# Antibody Fv variants against a DUF559 domain-containing protein

The binder, an antibody Fv, covers a surface of a DUF559 domain-containing protein from Gloeocapsopsis where helices flank short strands and loops. Every structure here is a model, and every effect on binding is calculated rather than measured.

Target: MPALSDTYSTNIQHILSDALTSAGIEHIQNHCLDGYHFNFAFPGHKLIVEVDSNKYSGNLYKKAEQKADDQQRDARLNQLGYQVIRYSNQAVKNSTKGVVLSIQRHLLACQAQKTK

Starting design: VH: QVQLQQPGAELVKPGASVKLSCKASGYTFTDYYMHWVKQRPGRGLEWIGRIYPEYGDTAYNEKFKSKATLQVDKPSSTAYMQLSSLTSEDSAVYYCARTLSAIFSSFAYWGQGTTLTVSS VL: QAVVTQESALTTSPGETVTLTCRSSTGAINIFRNANWVQEKPDHLFTGLIGGVTYRFPGVPARFSGSLIGDKAALTITGGQTEDEAIYFCALPYNKNRVFGGGTKLTVL

Co-folded model of the target and the binder:
Amino acid sequence: MPALSDTYSTNIQHILSDALTSAGIEHIQNHCLDGYHFNFAFPGHKLIVEVDSNKYSGNLYKKAEQKADDQQRDARLNQLGYQVIRYSNQAVKNSTKGVVLSIQRHLLACQAQKTK
Amino acid sequence: QVQLQQPGAELVKPGASVKLSCKASGYTFTDYYMHWVKQRPGRGLEWIGRIYPEYGDTAYNEKFKSKATLQVDKPSSTAYMQLSSLTSEDSAVYYCARTLSAIFSSFAYWGQGTTLTVSS
Amino acid sequence: QAVVTQESALTTSPGETVTLTCRSSTGAINIFRNANWVQEKPDHLFTGLIGGVTYRFPGVPARFSGSLIGDKAALTITGGQTEDEAIYFCALPYNKNRVFGGGTKLTVL
């Protein structure tokens, strides 16, 4: 991972974390799983949430390399039974409540499957 | 089956410290926050704090921040709460509890509680 | 400091429907301030009933349901039974904190 965090991405992750916290949704930031670090994990659920940054916007090779890395990470998590959901910085910033509702729906759906 | 086992009673003197235990079984201990709750007659239930066993990170109710310290021992699947500088106000029943999942603030699974008596 | 308010006591009879309420001093209860319900039976036996305002936990009898009534959360016991005599606590999240109501003592006669 780059030595310096994208300041806008870090601020956006804080916005989502504060909103999840206010909703009473337990979550872990910067969760390590299978040697990878993920933005958000949810205790008791095989769900990972990532907030994608525009860090490499305008650099086609770096953007393509990041996409390939993400696909490899996601495929590995899918093999472990995890679902990975990605939200843009804009979605989190401009539609924070909608993102939280979307996360809640995924968590509730996972819970309902466990009880069938 | 999720079980949280706590000792039934502890008797301690004012000024001392005590370490209360909560042994978890029936689930993957490191996958869930463990919460601690205080119950006093007439004072209801008070949330003390939580710990995520995998990383040991904690959050506390400000009221208990200088009173309680939460720890875990991963190999034994046991959570601990240390209470320091005990006074009669610390006499209470203390529970460990786990929520059903991340989306709920409720505590689905409870220990039987430890009755702590602080007496000269 | 946020205060969570519940009726101190309610009385019902077997077969009747009773509704317990829970109110936050800071505003309306909704999906962004998820209410949950816990039952305490004698000898400190605590059991979670409902989370996320409406989600009944596995193993909880169907006569228990959660809802919103205006700005309050509600726990409704439809066709109450003598074994439902207990103290019922509402809990609400406030940031990382959790705040319990004072509990409603339900008597079934």
């Amino acid at each position: 991972m780059p030595a310096l965090s994208d300041t806008y991405s870090t601020n956006i992750q804080h916005i989502l974390s504060d909103a999840l916290t206010s909703a009473g949704i337990e979550h872990i930031q910067n969760h390590c799983l299978d040697g990878y670090h993920f933005n958000f994990a949810f205790p008791g659920h095989k769900l990972i949430v990532e907030v994608d940054s525009n860090k490499y916007s305008g650099n086609l090779y770096k953007k393509a390399e990041q996409k390939a890395d993400d696909q490899q990470r996601d495929a590995r998590l899918n093999q472990l039974g995890y679902q990975v959901i990605r939200y843009s910085n804009q979605a989190v910033k401009n539609s924070t409540k909608g993102v939280v509702l979307s996360i809640q729906r995924h968590l509730l759906a996972c819970q309902a499957q466990k009880t069938k | 089956q999720v079980q949280l086992q706590q000792p039934g009673a502890e008797l301690v003197k004012p000024g001392a410290s005590v370490k209360l235990s909560c042994k978890a079984s029936g689930y993957t201990f490191t996958d869930y926050y463990m919460h601690w709750v205080k119950q006093r007659p007439g004072r209801g239930l008070e949330w003390i704090g939580r710990i995520y066993p995998e990383y040991g990170d904690t959050a506390y109710n400000e009221k208990f921040k200088s009173k309680a310290t939460l720890q875990v021992d991963k190999p034994s699947s046991t959570a601990y709460m240390q209470l320091s500088s005990l006074t009669s106000e610390d006499s209470a029943v203390y529970y460990c509890a786990r929520t059903l999942s991340a989306i709920f603030s409720s505590f689905a699974y409870w220990g039987q509680g430890t009755t702590l008596t602080v007496s000269s | 400091q946020a205060v969570v308010t519940q009726e101190s006591a309610l009385t019902t009879s077997p077969g009747e429907t009773v509704t317990l309420t829970c109110r936050s001093s800071t505003g309306a209860i909704n999906i962004f301030r998820n209410a949950n319900w816990v039952q305490e039976k004698p000898d400190h036996l605590f059991t979670g009933l409902i989370g996320g305002v409406t989600y009944r936990f596995p193993g909880v009898p169907a006569r228990f349901s959660g809802s919103l009534i205006g700005d309050k959360a509600a726990l409704t016991i439809t066709g109450g039974q003598t074994e439902d005599e207990a103290i019922y606590f509402c809990a609400l999240p406030y940031n990382k904190n959790r705040v319990f109501g004072g509990g409603t003592k339900l008597t079934v006669l």

Numbering is sequential along each chain. Binder residues are marked VH or VL, and unmarked residues belong to the target.

## 1. VH D31Y / VL F32Y

VH Asp31 makes a backbone hydrogen bond with Gly44, and VL Phe32 packs against Lys97, Val100 and Leu101. The variant is a far poorer predicted binder and has no reliable pose. A hydroxyl may suit that largely nonpolar patch badly, although either mutation could be responsible.

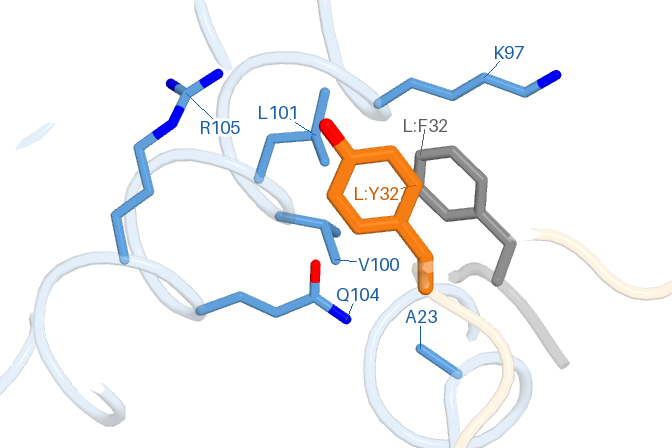
VL F32Y overlaid on the earlier pose near Lys97, Val100 and Leu101, with the old side chain gray, the new one orange and target residues blue. These views use one predicted model apiece and draw its polar contacts as dashes; the text follows the consensus of the predictions, so the two can differ.

## 2. VH Y55R / VL N95H

VH Tyr55 rests on Ile28 and His31 and hydrogen-bonds to His31 and the Cys32 backbone, while VL Asn95 grazes Thr21 and Ser22. The ranking is essentially unchanged. VH Arg55 bonds to the Asn30 backbone, perhaps offsetting the lost ring, and VL His95 remains peripheral.

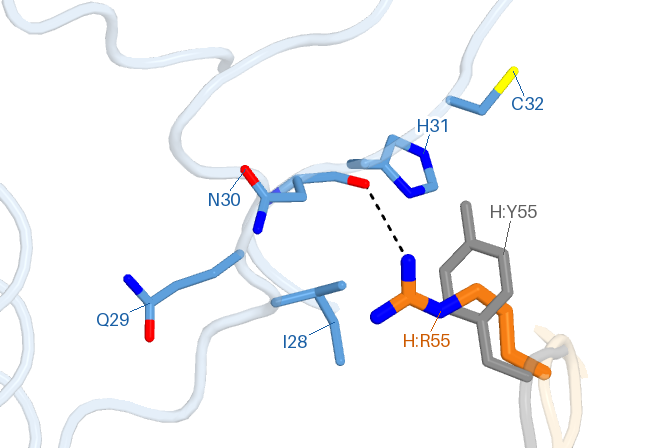
VH Y55R with Ile28, Asn30, His31 and Cys32.

## 3. VH Y55N / VH I103S

VH Tyr55 lies against Ile28 and His31, and VH Ile103 against the helical Leu107 and Leu108. The predicted effect is strongly negative, leaving the pose uncertain. Both replacements are smaller and polar, so they probably give up hydrophobic contact.

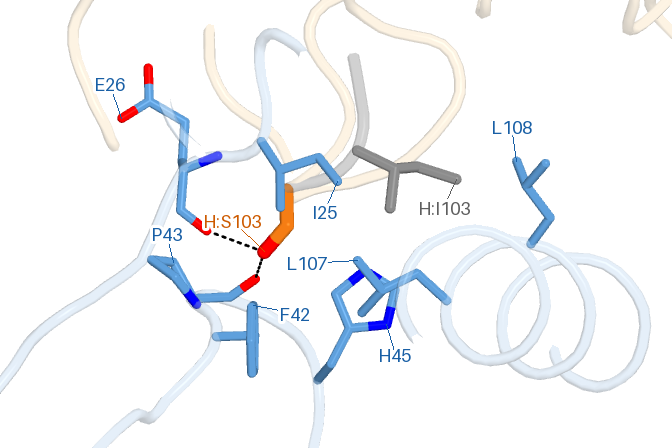
VH I103S with Leu107 and Leu108.

## 4. VH Y52S / VH F104W

VH Tyr52 spans Ile28 and Pro43, and VH Phe104 touches Leu108. This variant ranks worse. VH Ser52 reaches only Pro43, while VH Trp104 keeps Leu108 and adds a backbone bond to Gly24. VH Arg50 gains a salt bridge with Glu26, but CDR-H1 loses its Gly44 contacts and its His27 bond, which may outweigh the gains.

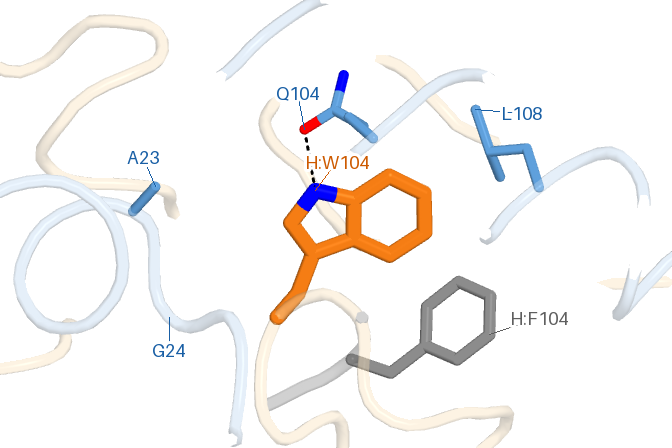
VH F104W with Gly24 and Leu108.

## 5. VH D57W / VL F32L

VH Asp57 has no stable target contact, whereas VL Phe32 covers Lys97, Val100 and Leu101. The pair is predicted to destabilize the complex severely, and no dependable pose emerges. Leucine may not replace the ring's flat surface, or tryptophan may crowd CDR-H2.

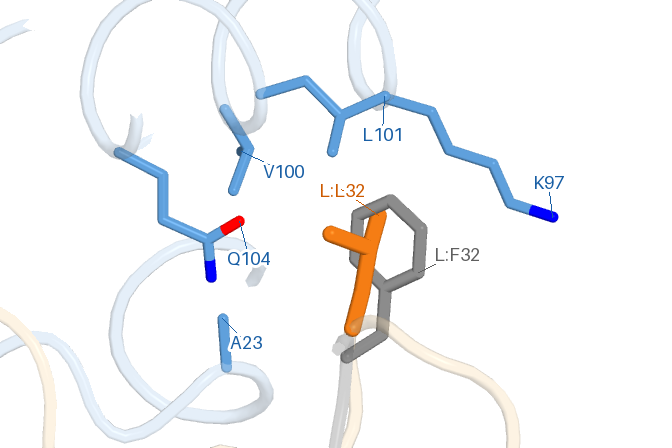
VL F32L with Lys97, Val100 and Leu101.

## 6. VH Y55M / VL Y55F

VH Tyr55 packs and hydrogen-bonds around His31, and VL Tyr55 only brushes Gln111 and Thr115. The variant ranks far worse and cannot be placed with confidence. Methionine lacks the side-chain hydrogen-bond donors of tyrosine and arginine, but asparagine has one and also fared badly, so the cause remains open.

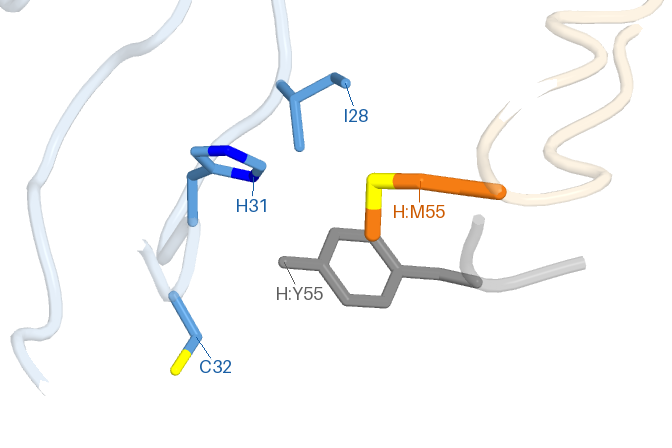
VH Y55M with Ile28, His31 and Cys32.

## 7. VH Y33K / VL R33Q

VH Tyr33 packs against Glu26, Ile28 and Pro43 and bonds to the His27 backbone. VL Arg33 skims Ser22. The result is a much poorer predicted binder with an unresolved pose. Despite the nearby acidic Glu26, flexible lysine is probably a poor substitute for a ring here.

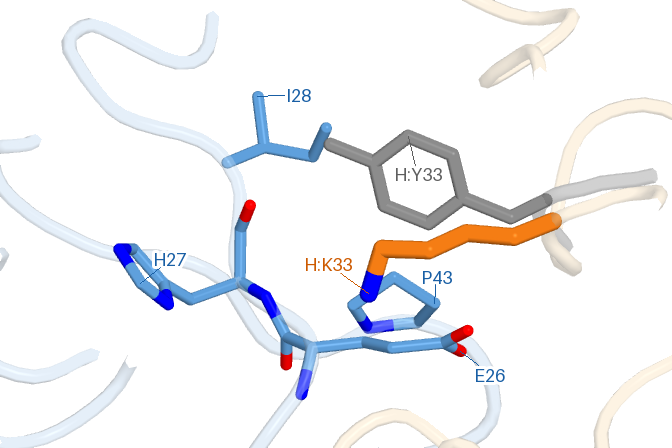
VH Y33K overlaid on the earlier pose near Glu26, His27, Ile28 and Pro43.

## 8. VH Y52I / VH I103V

VH Tyr52 contacts Ile28 and Pro43, and VH Ile103 contacts Leu107 and Leu108. The predicted effect is large and negative, with no trustworthy pose. Both replacements are hydrophobic but shorter, suggesting that reach or shape matters at one or both sites.

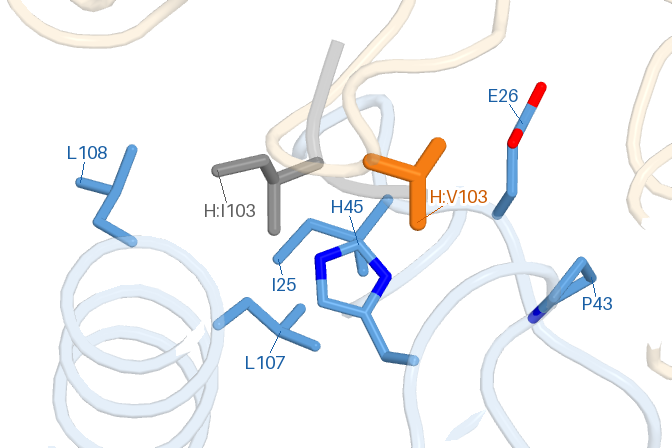
VH I103V with Leu107 and Leu108.

## 9. VH Y33F / VH A102I

VH Tyr33 lies over Glu26, Ile28 and Pro43 and bonds to His27. VH Ala102 makes backbone bonds with Glu26 and Pro43 and packs against both and Phe42. The variant is a better predicted binder and becomes the working design.

VH Phe33 keeps the ring's packing, while VH Arg50 takes over the His27 backbone bond. VH Ile102 retains the Glu26 bond and Phe42 contact, trading Pro43 for His45. VH Ser105 gains a backbone bond to Gly24, although the Gly44 contacts are lost. Fuller packing may explain the gain, but neither mutation is tested alone.

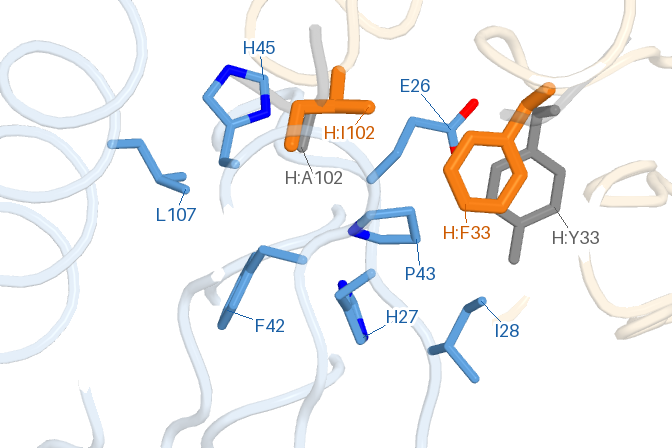
VH Y33F/A102I with Glu26, Ile28, Phe42, Pro43 and His45.

## 10. VH F33Y / VL P93A

VH Phe33 packs on Glu26, Ile28 and Pro43, and VL Pro93 now sits against Thr21. The predicted effect is neutral. VH Tyr33 recovers the His27 bond but loses Ile28, and VL Ala93 keeps Thr21. Either ring appears acceptable at VH 33.

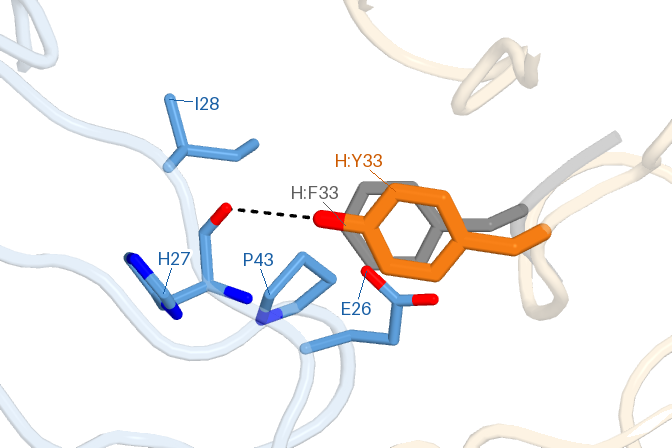
VH F33Y with Glu26, His27, Ile28 and Pro43.

## 11. VH Y52R / VL R33P

VH Tyr52 bridges Ile28 and Pro43, and VL Arg33 has only marginal contact with Ser22. The variant ranks much worse, without a credible pose. Arginine may be ill suited to that nonpolar pair, and proline could distort CDR-L1.

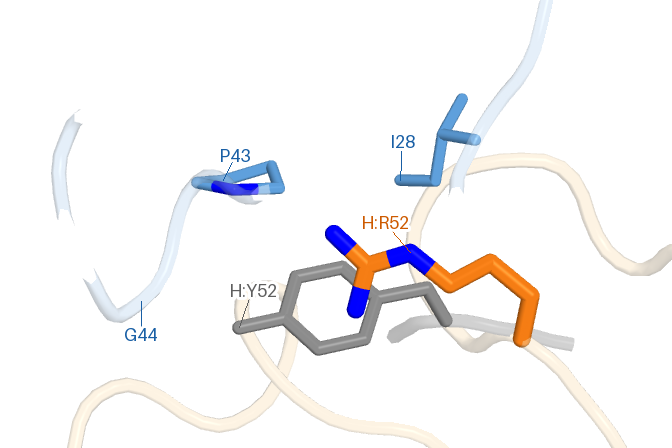
VH Y52R with Ile28, Pro43 and Gly44.

## 12. VH I103R / VL R33L

VH Ile103 meets Leu107 and Leu108, while VL Arg33 lies at the edge of Ser22. These mutations are predicted to destabilize the complex greatly, and the pose is uncertain. A charge against the leucines is probably costly. However, every variant lacking VL Arg33 also ranks far worse, which its scant contact does not explain.

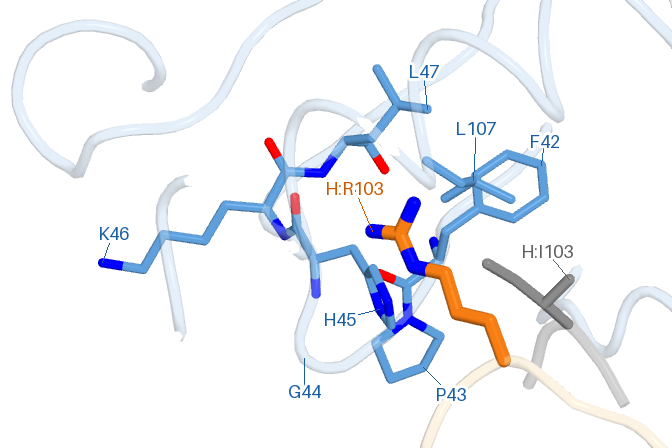
VH I103R overlaid on the earlier pose near Phe42, His45 and Leu107.

## 13. VL P93G / VL N95K

In CDR-L3, VL Pro93 packs against Thr21 and VL Asn95 against Asp18. The variant ranks better and is carried forward as the working design.

VL Gly93 only grazes Thr21 and Ser22, and VL Lys95 packs on Asp18. VH Phe33 adds contact with His27, VH Ile102 adds Pro43, and VL Asn34 bonds to the Ala23 backbone. Glycine may let the loop settle, and lysine may complement the acidic Asp18, although no salt bridge is modelled.

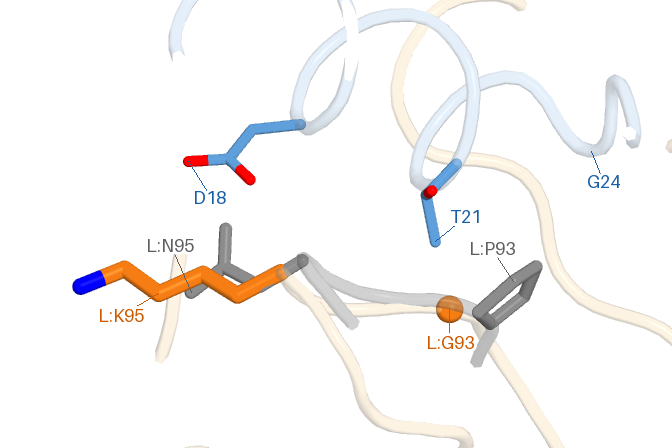
VL P93G/N95K with Asp18, Thr21 and Gly24.

## 14. VH Y55W / VH I102A

VH Tyr55 packs on Ile28 and His31 and now bonds to Tyr82. VH Ile102 contacts Glu26, Phe42, Pro43 and His45. The variant ranks level with the working design. VH Ala102 keeps only the Glu26 backbone bond, while VH Trp55 extends to Ala41 and Pro43, so packing gained at one site may balance that lost at the other.

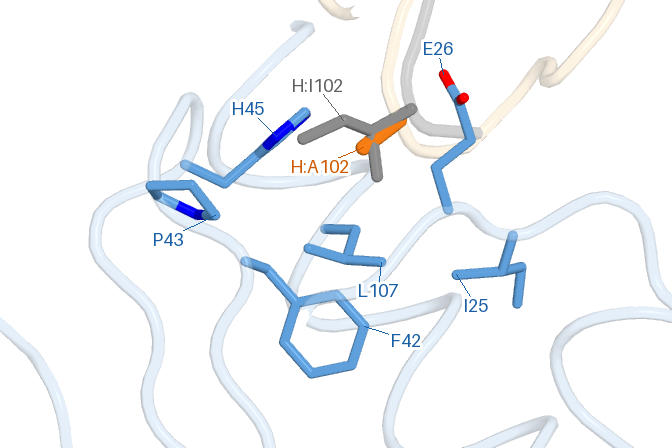
VH I102A with Glu26, Phe42, Pro43 and His45.

## 15. VH F33E / VH S105R

VH Phe33 covers Glu26, His27, Ile28 and Pro43. VH Ser105 touches Gly24 and Glu26, with a backbone bond to Gly24. A far poorer predicted binder results, lacking a reliable pose. Glutamate removes the ring and may repel Glu26, while arginine's contribution cannot be separated.

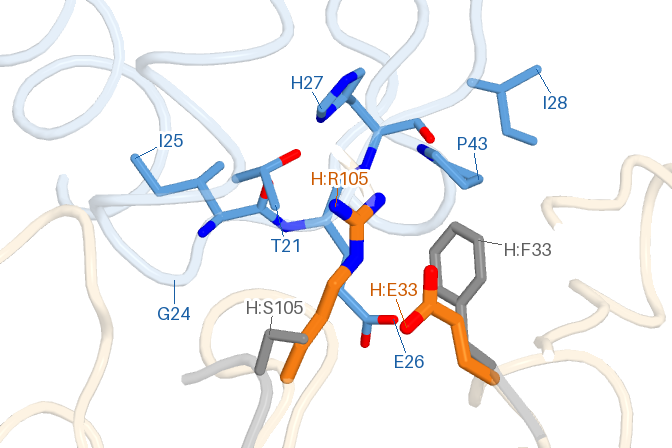
VH F33E/S105R overlaid on the earlier pose near Gly24, Glu26, Ile28 and Pro43.

## 16. VH S101N / VH S105F

VH Ser101 scarcely reaches Glu26, and VH Ser105 lies against Gly24 and Glu26. The predicted effect is negligible. VH Asn101 merely brushes Gln111, and VH Phe105 preserves serine's contacts. The Gly24 bond uses only backbone atoms, which may explain why a larger side chain is tolerated.

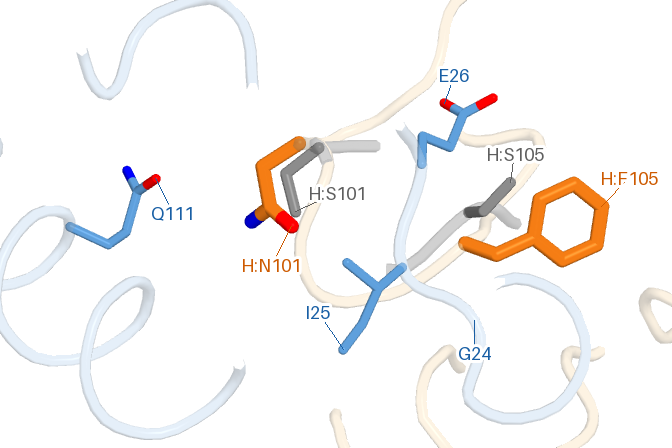
VH S101N/S105F with Gly24, Glu26 and Gln111.

## 17. VH R50W / VL K96N

VH Arg50 bonds to the His27 backbone, and VL Lys96 lightly touches His14. The variant ranks about the same. VH Trp50 packs on Ile28, apparently compensating for the lost bond, and VL Asn96 makes no lasting contact.

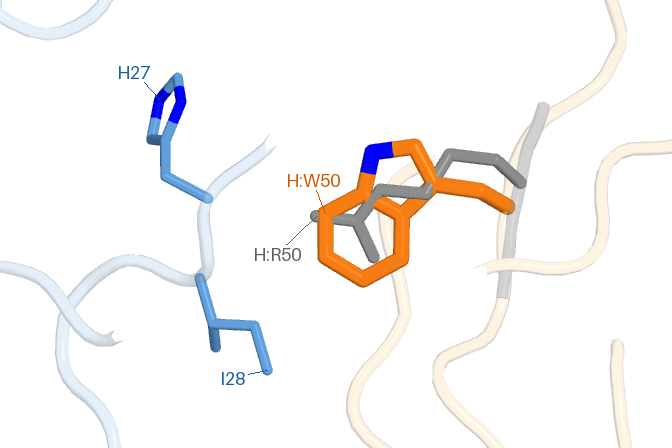
VH R50W with His27 and Ile28.

## What the predictions favor

The best design is variant 13, which combines VH Y33F/A102I with VL P93G/N95K. It is a far better predicted binder than the starting design, with a confidently modelled interface.

Final design: VH: QVQLQQPGAELVKPGASVKLSCKASGYTFTDYFMHWVKQRPGRGLEWIGRIYPEYGDTAYNEKFKSKATLQVDKPSSTAYMQLSSLTSEDSAVYYCARTLSIIFSSFAYWGQGTTLTVSS VL: QAVVTQESALTTSPGETVTLTCRSSTGAINIFRNANWVQEKPDHLFTGLIGGVTYRFPGVPARFSGSLIGDKAALTITGGQTEDEAIYFCALGYKKNRVFGGGTKLTVL

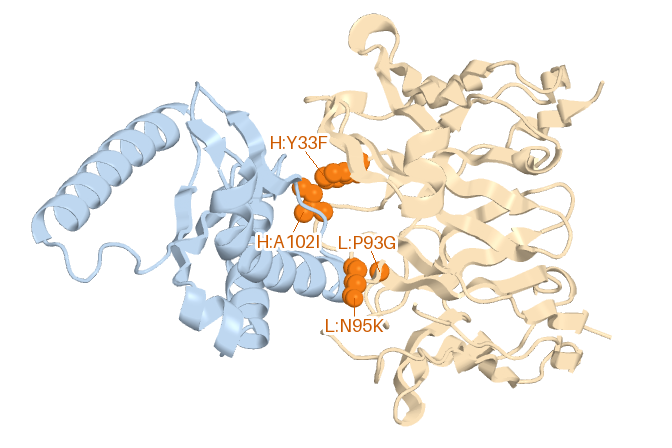
The final complex, with the target pale blue, the binder pale orange and side chains that differ from the start as orange spheres.

The modelled interface centres on Glu26, which hydrogen-bonds to VH His35, VH Thr99 and the VH Ile102 backbone and forms a salt bridge with VL Arg98. Around it, the predictions favor phenylalanine or tyrosine at VH 33 and tyrosine at VH 52, covering Ile28 and Pro43. They also favor isoleucine at VH 103 against Leu107 and Leu108, and phenylalanine at VL 32 against Lys97 and Leu101. Isoleucine at VH 102, glycine at VL 93 and lysine at VL 95 belong to the improving pairs, though alanine at VH 102 ranks similarly alongside VH Trp55. Tyrosine, tryptophan or arginine is tolerated at VH 55.

The predictions argue against charges at VH 33, 52 or 103, shorter side chains at VH 52, 55 or 103, and replacing VL Phe32 or VL Arg33. Because all mutations come in pairs, these preferences remain inferences.